Side-chain replacements in a minibinder against a bacterial TTHB210-like protein

The surface covered by the binder consisted of an exposed β-strand edge, the largely hydrophobic sheet face beside it, and a bordering helix and loops. It belonged to the target, a bacterial TTHB210-like domain-containing protein. All structures and effects on binding described here were computed rather than measured, and may be mistaken.

Target sequence: MPALAQGVEHAPPGGAYKKVSELVKLPDFLPGLGTLYVDPKTLPAGPFLAYDHTGRLVSTIYMVPLKDINEQKQFGDLPAPGGKVDHVTLSYNAGHPGVPDPHYHIVLWHVPKGQESLVAK

Starting binder, 82 residues: SKVIYIVTLKDKNGKEIEAYKVIYDKKTGRFDVIPLYEDLPPITFLGKQTLNVVKNLLRLAASLLAKQGVIKPVSVKFEEVN

The binder's fourth strand and the loop before it paired with the target's edge through backbone hydrogen bonds to target V88 and L90. Its first helix lay across the neighbouring face, from target I69 and Y104 to target Y62 and V85. Each design was made from and compared with the best one so far, called the template, and its replacements were kept only if predicted binding improved.

(1) The first design combined P41M, in the loop before the pairing strand, with F45Y, within that strand. The proline had touched target V85 and the phenylalanine target L90. Predicted affinity was severely compromised. The binder could no longer be placed reliably on the target, leaving no contacts to interpret. A loosened loop or a poorly accommodated hydroxyl could have been responsible.

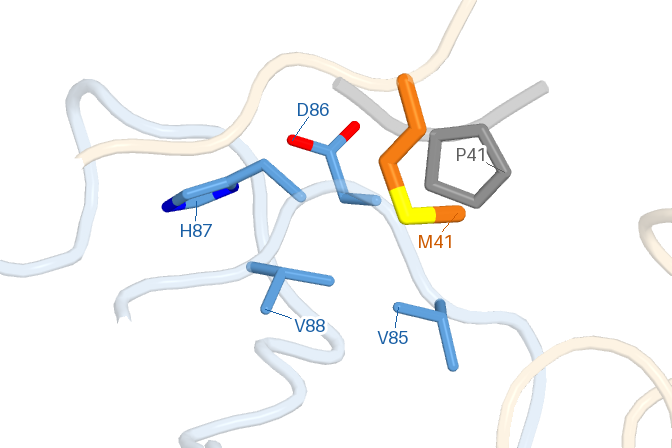
P41M beside target V85, D86, H87 and V88, with the old side chain in gray, the new one in orange and target residues in blue. Only one of the repeated predictions is pictured each time, with dashes for its possible hydrogen bonds; the text counts only contacts that most of the models share.

(2) N52D and L57I were made in the helix, where N52 had grazed target N70 and L57 had rested against target I69, Y104 and I106. In this mutant, modelled binding was preserved. D52 found no lasting partner, while I57 kept the leucine's contacts and added target L90, suggesting that the patch accepted either aliphatic shape.

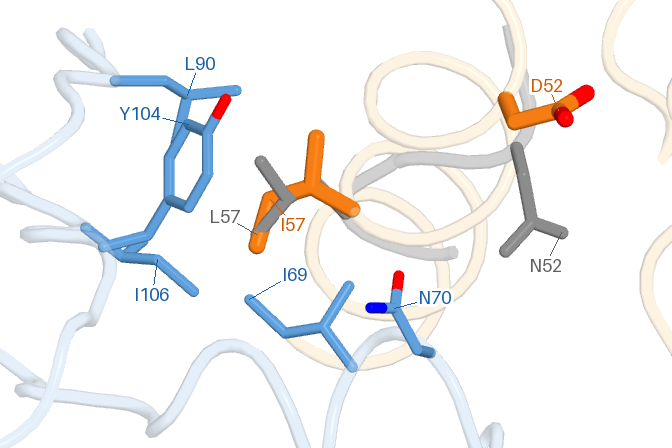
L57I and N52D with target I69, N70, L90, Y104 and I106.

(3) L57V shortened the same leucine facing target I69, Y104 and I106. With valine introduced, binding was expected to stay about the same. V57 lost target I106 but reached target L90, so one hydrophobic contact may have made up for another.

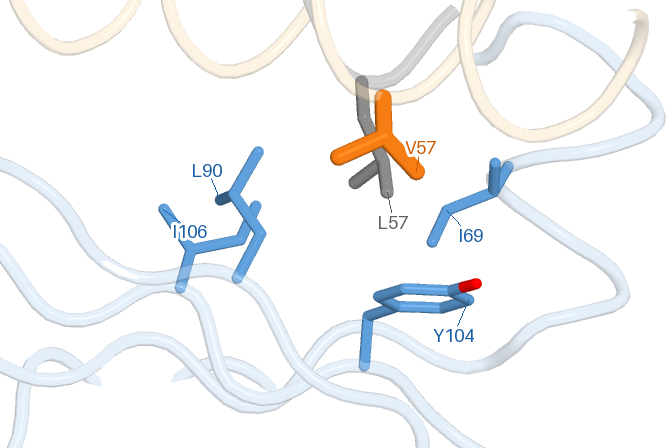
L57V among target I69, L90, Y104 and I106.

(4) L46H altered a strand residue that had touched target S91 and formed a backbone hydrogen bond with target L90. Predicted affinity was essentially unaltered. Histidine retained these interactions and also met target T89. The pairing used main-chain atoms, which probably explained the tolerance.

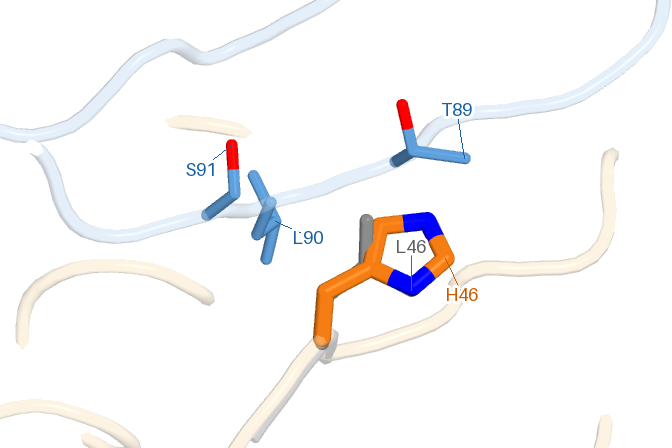
L46H alongside target T89, L90 and S91.

(5) I43W and L46W placed tryptophans in the strand, where I43 had contacted target V88 and L90, and L46 target L90 and S91. The mutant's computed binding was greatly diminished. The contacts did not explain this, since both tryptophans kept the old partners and binder P41 and L57 gained others. Crowding at the strand junction was possible, but neither replacement was tested alone.

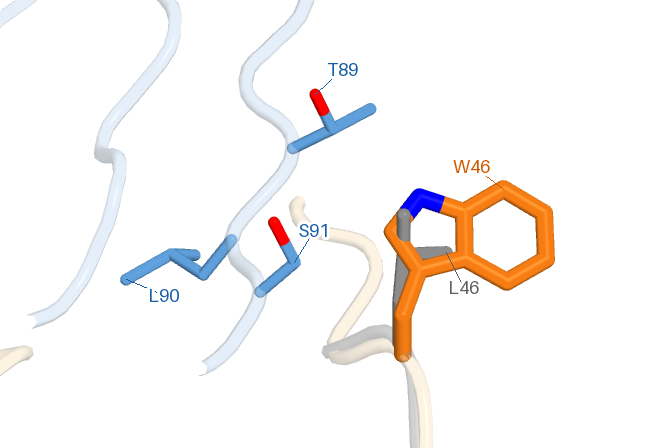
L46W alongside target T89, L90 and S91.

(6) L57F and L65M replaced helix leucines, the first lying against target I69, Y104 and I106 and the second against target V85 and V88. With both introduced, binding was predicted to weaken. F57 touched target L90 and I106 but left I69 and Y104, M65 had no stable contact, and binder I43 lost target L90. Either new shape may have disturbed the hydrophobic fit.

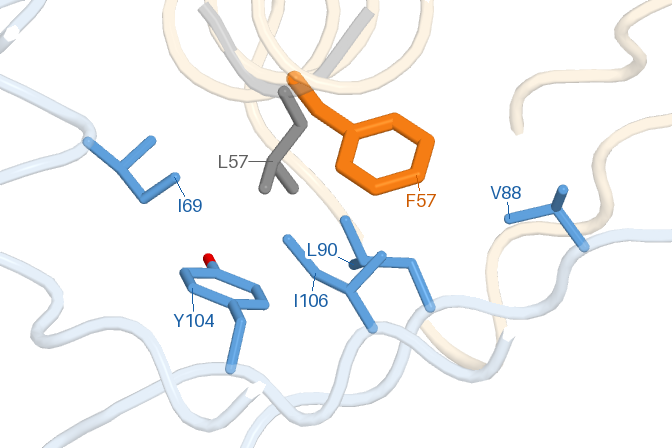
L57F with target I69, V88, L90, Y104 and I106.

(7) Q68Y replaced a glutamine near the end of the helix that had touched only target V85. Predicted affinity improved, and this design became the template. The tyrosine hydrogen-bonded to target Y62 and lay against target A80, G82, V85 and L108. Its ring appeared to fill a recess between loop and sheet that glutamine had left largely vacant.

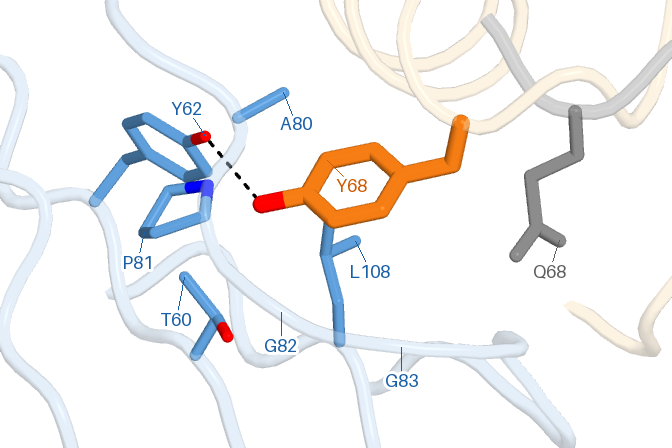
Q68Y with target Y62, A80, G82 and L108.

(8) L46Q put an amide in place of the leucine that met target S91 and paired with target L90. Modelled binding was preserved in this mutant, and the template kept its leucine. Glutamine made the same contacts, again consistent with the backbone doing much of the work.

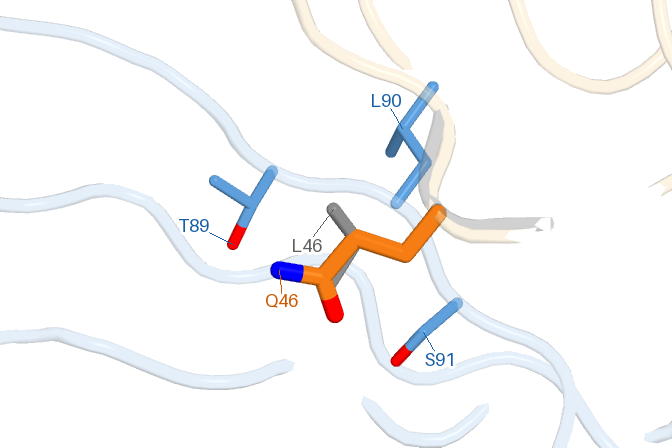
L46Q next to target T89, L90 and S91.

(9) T44Y was combined with L60H. The strand threonine had paired with target V88 and L90, and the helix leucine had touched target V64, F75 and I106. With these introduced, binding was expected to change little. Y44 kept the pairing and reached target H87, T89 and K113, whereas H60 lost target I106. The effects may have cancelled, or both may have been small.

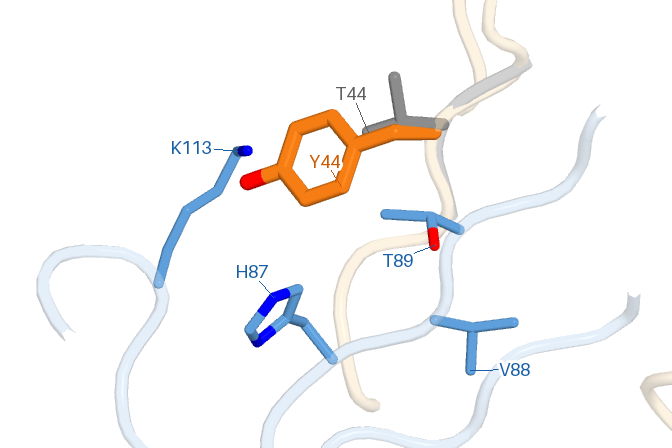
T44Y with target H87, V88, T89 and K113.

(10) Q49P and P73G were both loop replacements. Q49 had rested against and hydrogen-bonded to target Y104, while P73 had no consistent partner. Predicted affinity improved, and both were carried into the template. P49 only brushed target Y104, G73 stayed uninvolved, and binder V70 gained contact with target V85. These contacts hardly explained the gain, which may have reflected a change in the shape of either loop.

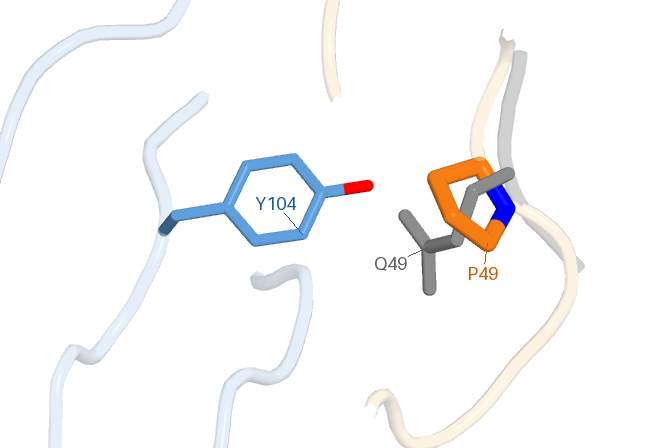
Q49P near target Y104.

(11) P41I changed the loop proline beside target V85, and V53Q the helix valine against target Y104. The mutant retained about the same computed binding. I41 extended along target V85, D86 and H87, Q53 touched target L66 instead of Y104, and binder L57 lost target L90. Contacts seemed to have been traded without net benefit.

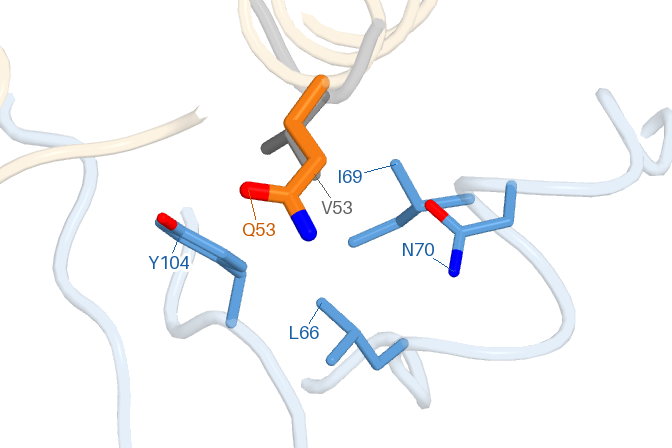
V53Q with target L66, I69, N70 and Y104.

(12) V70W enlarged the loop valine that had leaned on target V85. With tryptophan introduced, binding was predicted to weaken. W70 scarcely reached that residue, and binder Y68 lost its packing against target Y62, although binder L65 gained target V88. The indole was probably too bulky to sit where valine had.

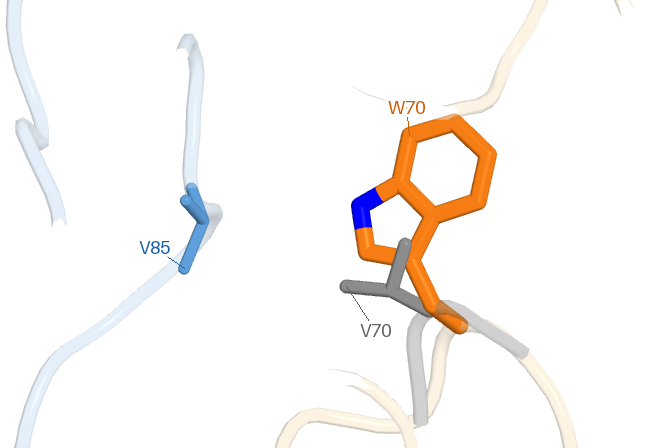
V70W near target V85.

(13) V53E and Y68M changed opposite ends of the helix, where V53 had touched target Y104 and Y68 had occupied the recess beside target Y62. Predicted affinity was about the same. E53 met target L66 and hydrogen-bonded to target Y104. M68 lost target Y62 but still covered A80, G82, V85 and L108, so methionine may have filled the recess adequately, unless the glutamate masked a loss.

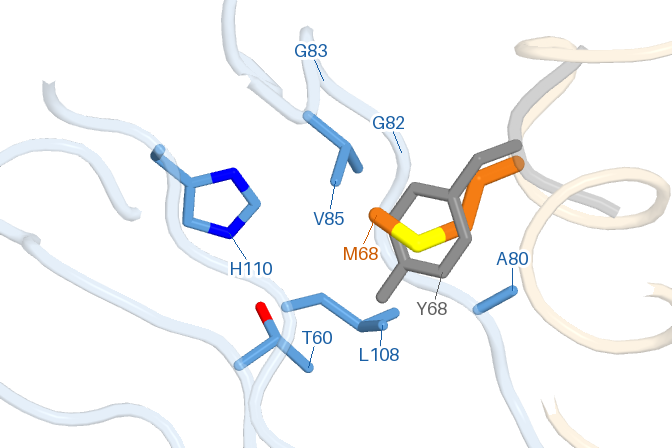
Y68M with target A80, G82, V85 and L108.

(14) T44Y was next paired with N56I. T44 had bonded to the backbone of target V88 and L90, while N56, in the helix, had touched target I69 and Q72 and bonded to the former's backbone. Modelled binding of the mutant was preserved. Y44 again reached target H87, T89 and K113, and I56 kept only a nonpolar contact with target I69. The asparagine's hydrogen bond thus seemed dispensable, at least alongside Y44.

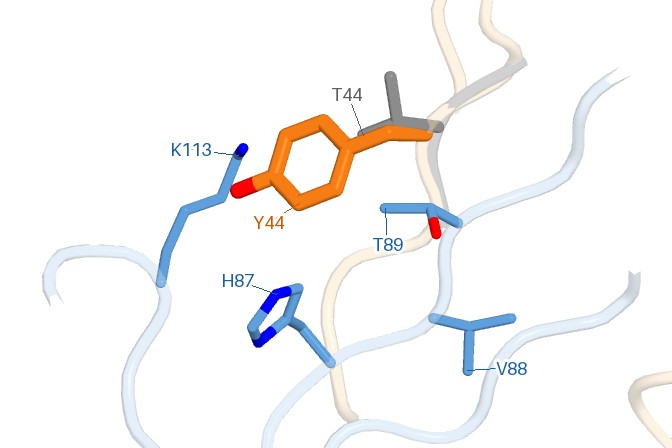
T44Y beside target H87, V88, T89 and K113.

(15) L46D and Y68E put acids in place of the leucine beside target S91 and the tyrosine bonded to target Y62. With both introduced, binding was expected to weaken. D46 kept the strand contacts, while E68 lost target Y62 and V85 but bonded to the backbone of target G82 and G83. Burying a charge in the nonpolar recess may have been costly, as may aspartate's poor suitability for strands.

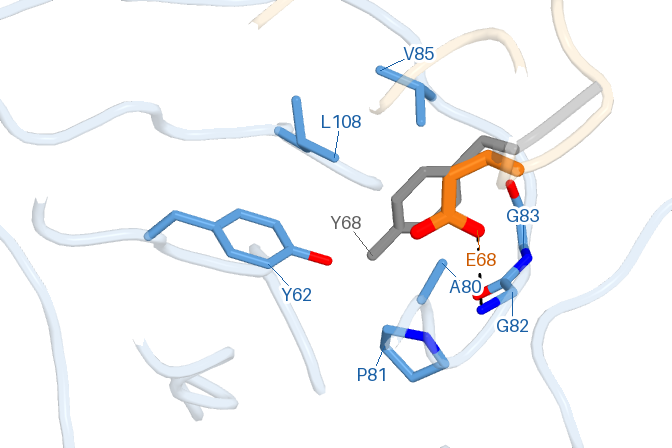
Y68E with target Y62, A80, G82, G83, V85 and L108.

(16) L46Q and V53Q together replaced the leucine that had touched target S91 and the valine that had touched target Y104. Predicted affinity improved, and both entered the template. Q46 contacted target T89, hydrogen-bonded to target S91 and extended the backbone pairing to target Y92. Q53 lay against target I69 and bonded to target N70, although binder L57 lost target L90 and I106. Neither glutamine had brought a gain in its earlier setting, so the new polar bonds may have depended on the combination.

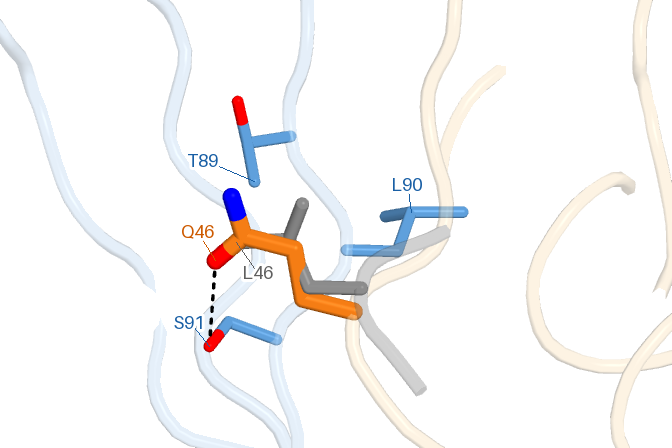
L46Q alongside target T89, L90 and S91.

(17) N56S and L64F altered the helix, where N56 had engaged target I69 and Q72, and L64 target Y62 and I106. Computed binding was preserved in the mutant. Serine reproduced the asparagine's interactions and F64 added target L78, while binder Y68 gave up target Y62 and bonded to the backbone of target G82. The larger ring appeared to be accommodated by a roughly even exchange.

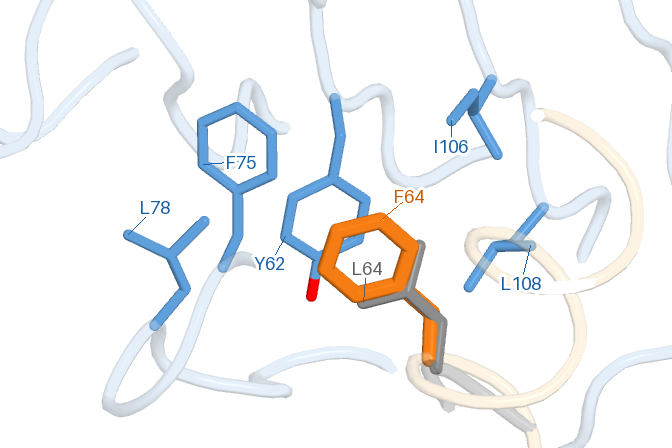
L64F among target Y62, F75, L78, I106 and L108.

(18) L64Y alone replaced the same leucine against target Y62 and I106. With tyrosine introduced, binding was predicted to weaken. Y64 touched target Y62, L78 and I106 just as phenylalanine had, so the contacts did not account for the difference. A hydroxyl buried among nonpolar groups was a plausible cause, although the phenylalanine design had also carried N56S.

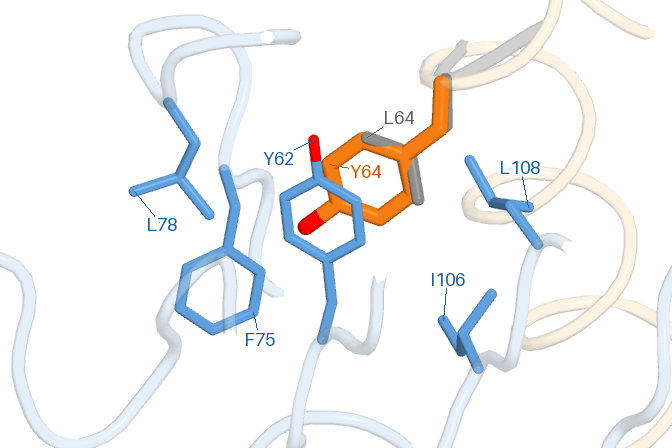
L64Y among target Y62, F75, L78, I106 and L108.

(19) Y68F removed the hydroxyl from the ring that had filled the recess and hydrogen-bonded to target Y62. Predicted affinity was essentially unaltered. F68 lost the bond but kept the surrounding contacts and added target T60 and P81. Filling the recess therefore seemed to matter more than the hydrogen bond.

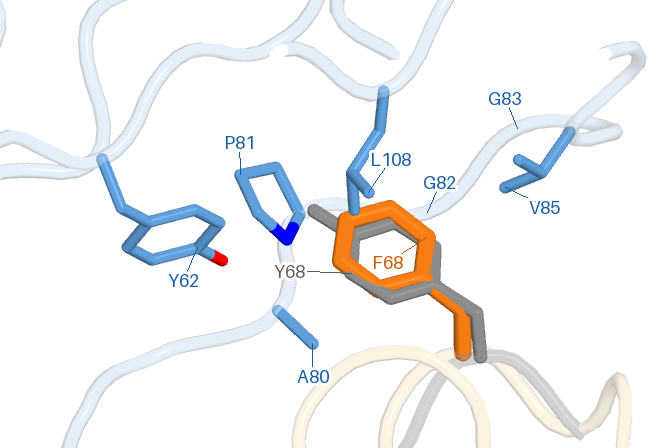
Y68F with target Y62, A80, P81, G82, V85 and L108.

The best design overall was design 16, which carried L46Q, Q49P, V53Q, Q68Y and P73G. Its interface was modelled with confidence, and its predicted binding was far better than that of the starting binder.

Final sequence: SKVIYIVTLKDKNGKEIEAYKVIYDKKTGRFDVIPLYEDLPPITFQGKPTLNQVKNLLRLAASLLAKYGVIKGVSVKFEEVN

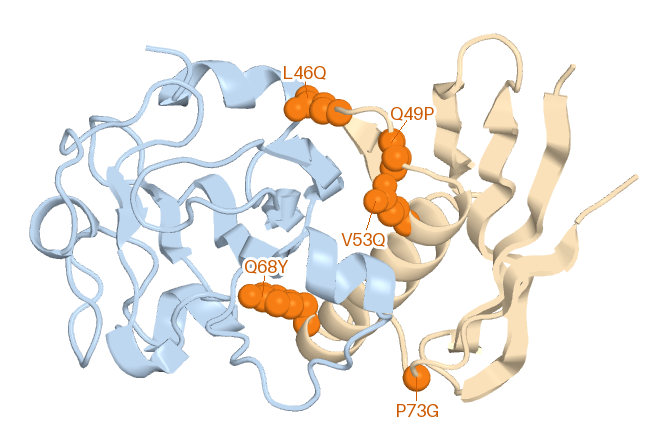
The final complex, with the target in pale blue, the binder in pale orange and side chains that differ from the start as orange spheres.

Taken together, the predictions favoured a binder that paired with the target's strand edge and covered the adjacent face with a helix. Binder positions 42, 44 and 46 supplied backbone bonds to target V88, L90 and Y92, supported by the hydrophobic binder residues I43 and F45. Along the helix, leucines at 57, 60, 64 and 65 covered the nonpolar face, with isoleucine or valine also accepted at 57. The clearest single gain came from an aromatic ring at binder position 68, where phenylalanine served about as well as tyrosine. Glutamines at 46 and 53 were favoured as a pair, bonding to target S91 and N70, and proline at 49 with glycine at 73 helped for less evident reasons.

The predictions disfavoured tyrosine at binder position 64 and tryptophan at 70. They also went against L57F with L65M, acids at both 46 and 68 and, most strongly, P41M with F45Y and tryptophans at both 43 and 46, although the contributions within these pairs were not separated. The preferred binder thus had an uncrowded pairing strand, moderately sized hydrophobic side chains at the centre, an uncharged ring in the recess and neutral hydrogen-bonding groups at the rim.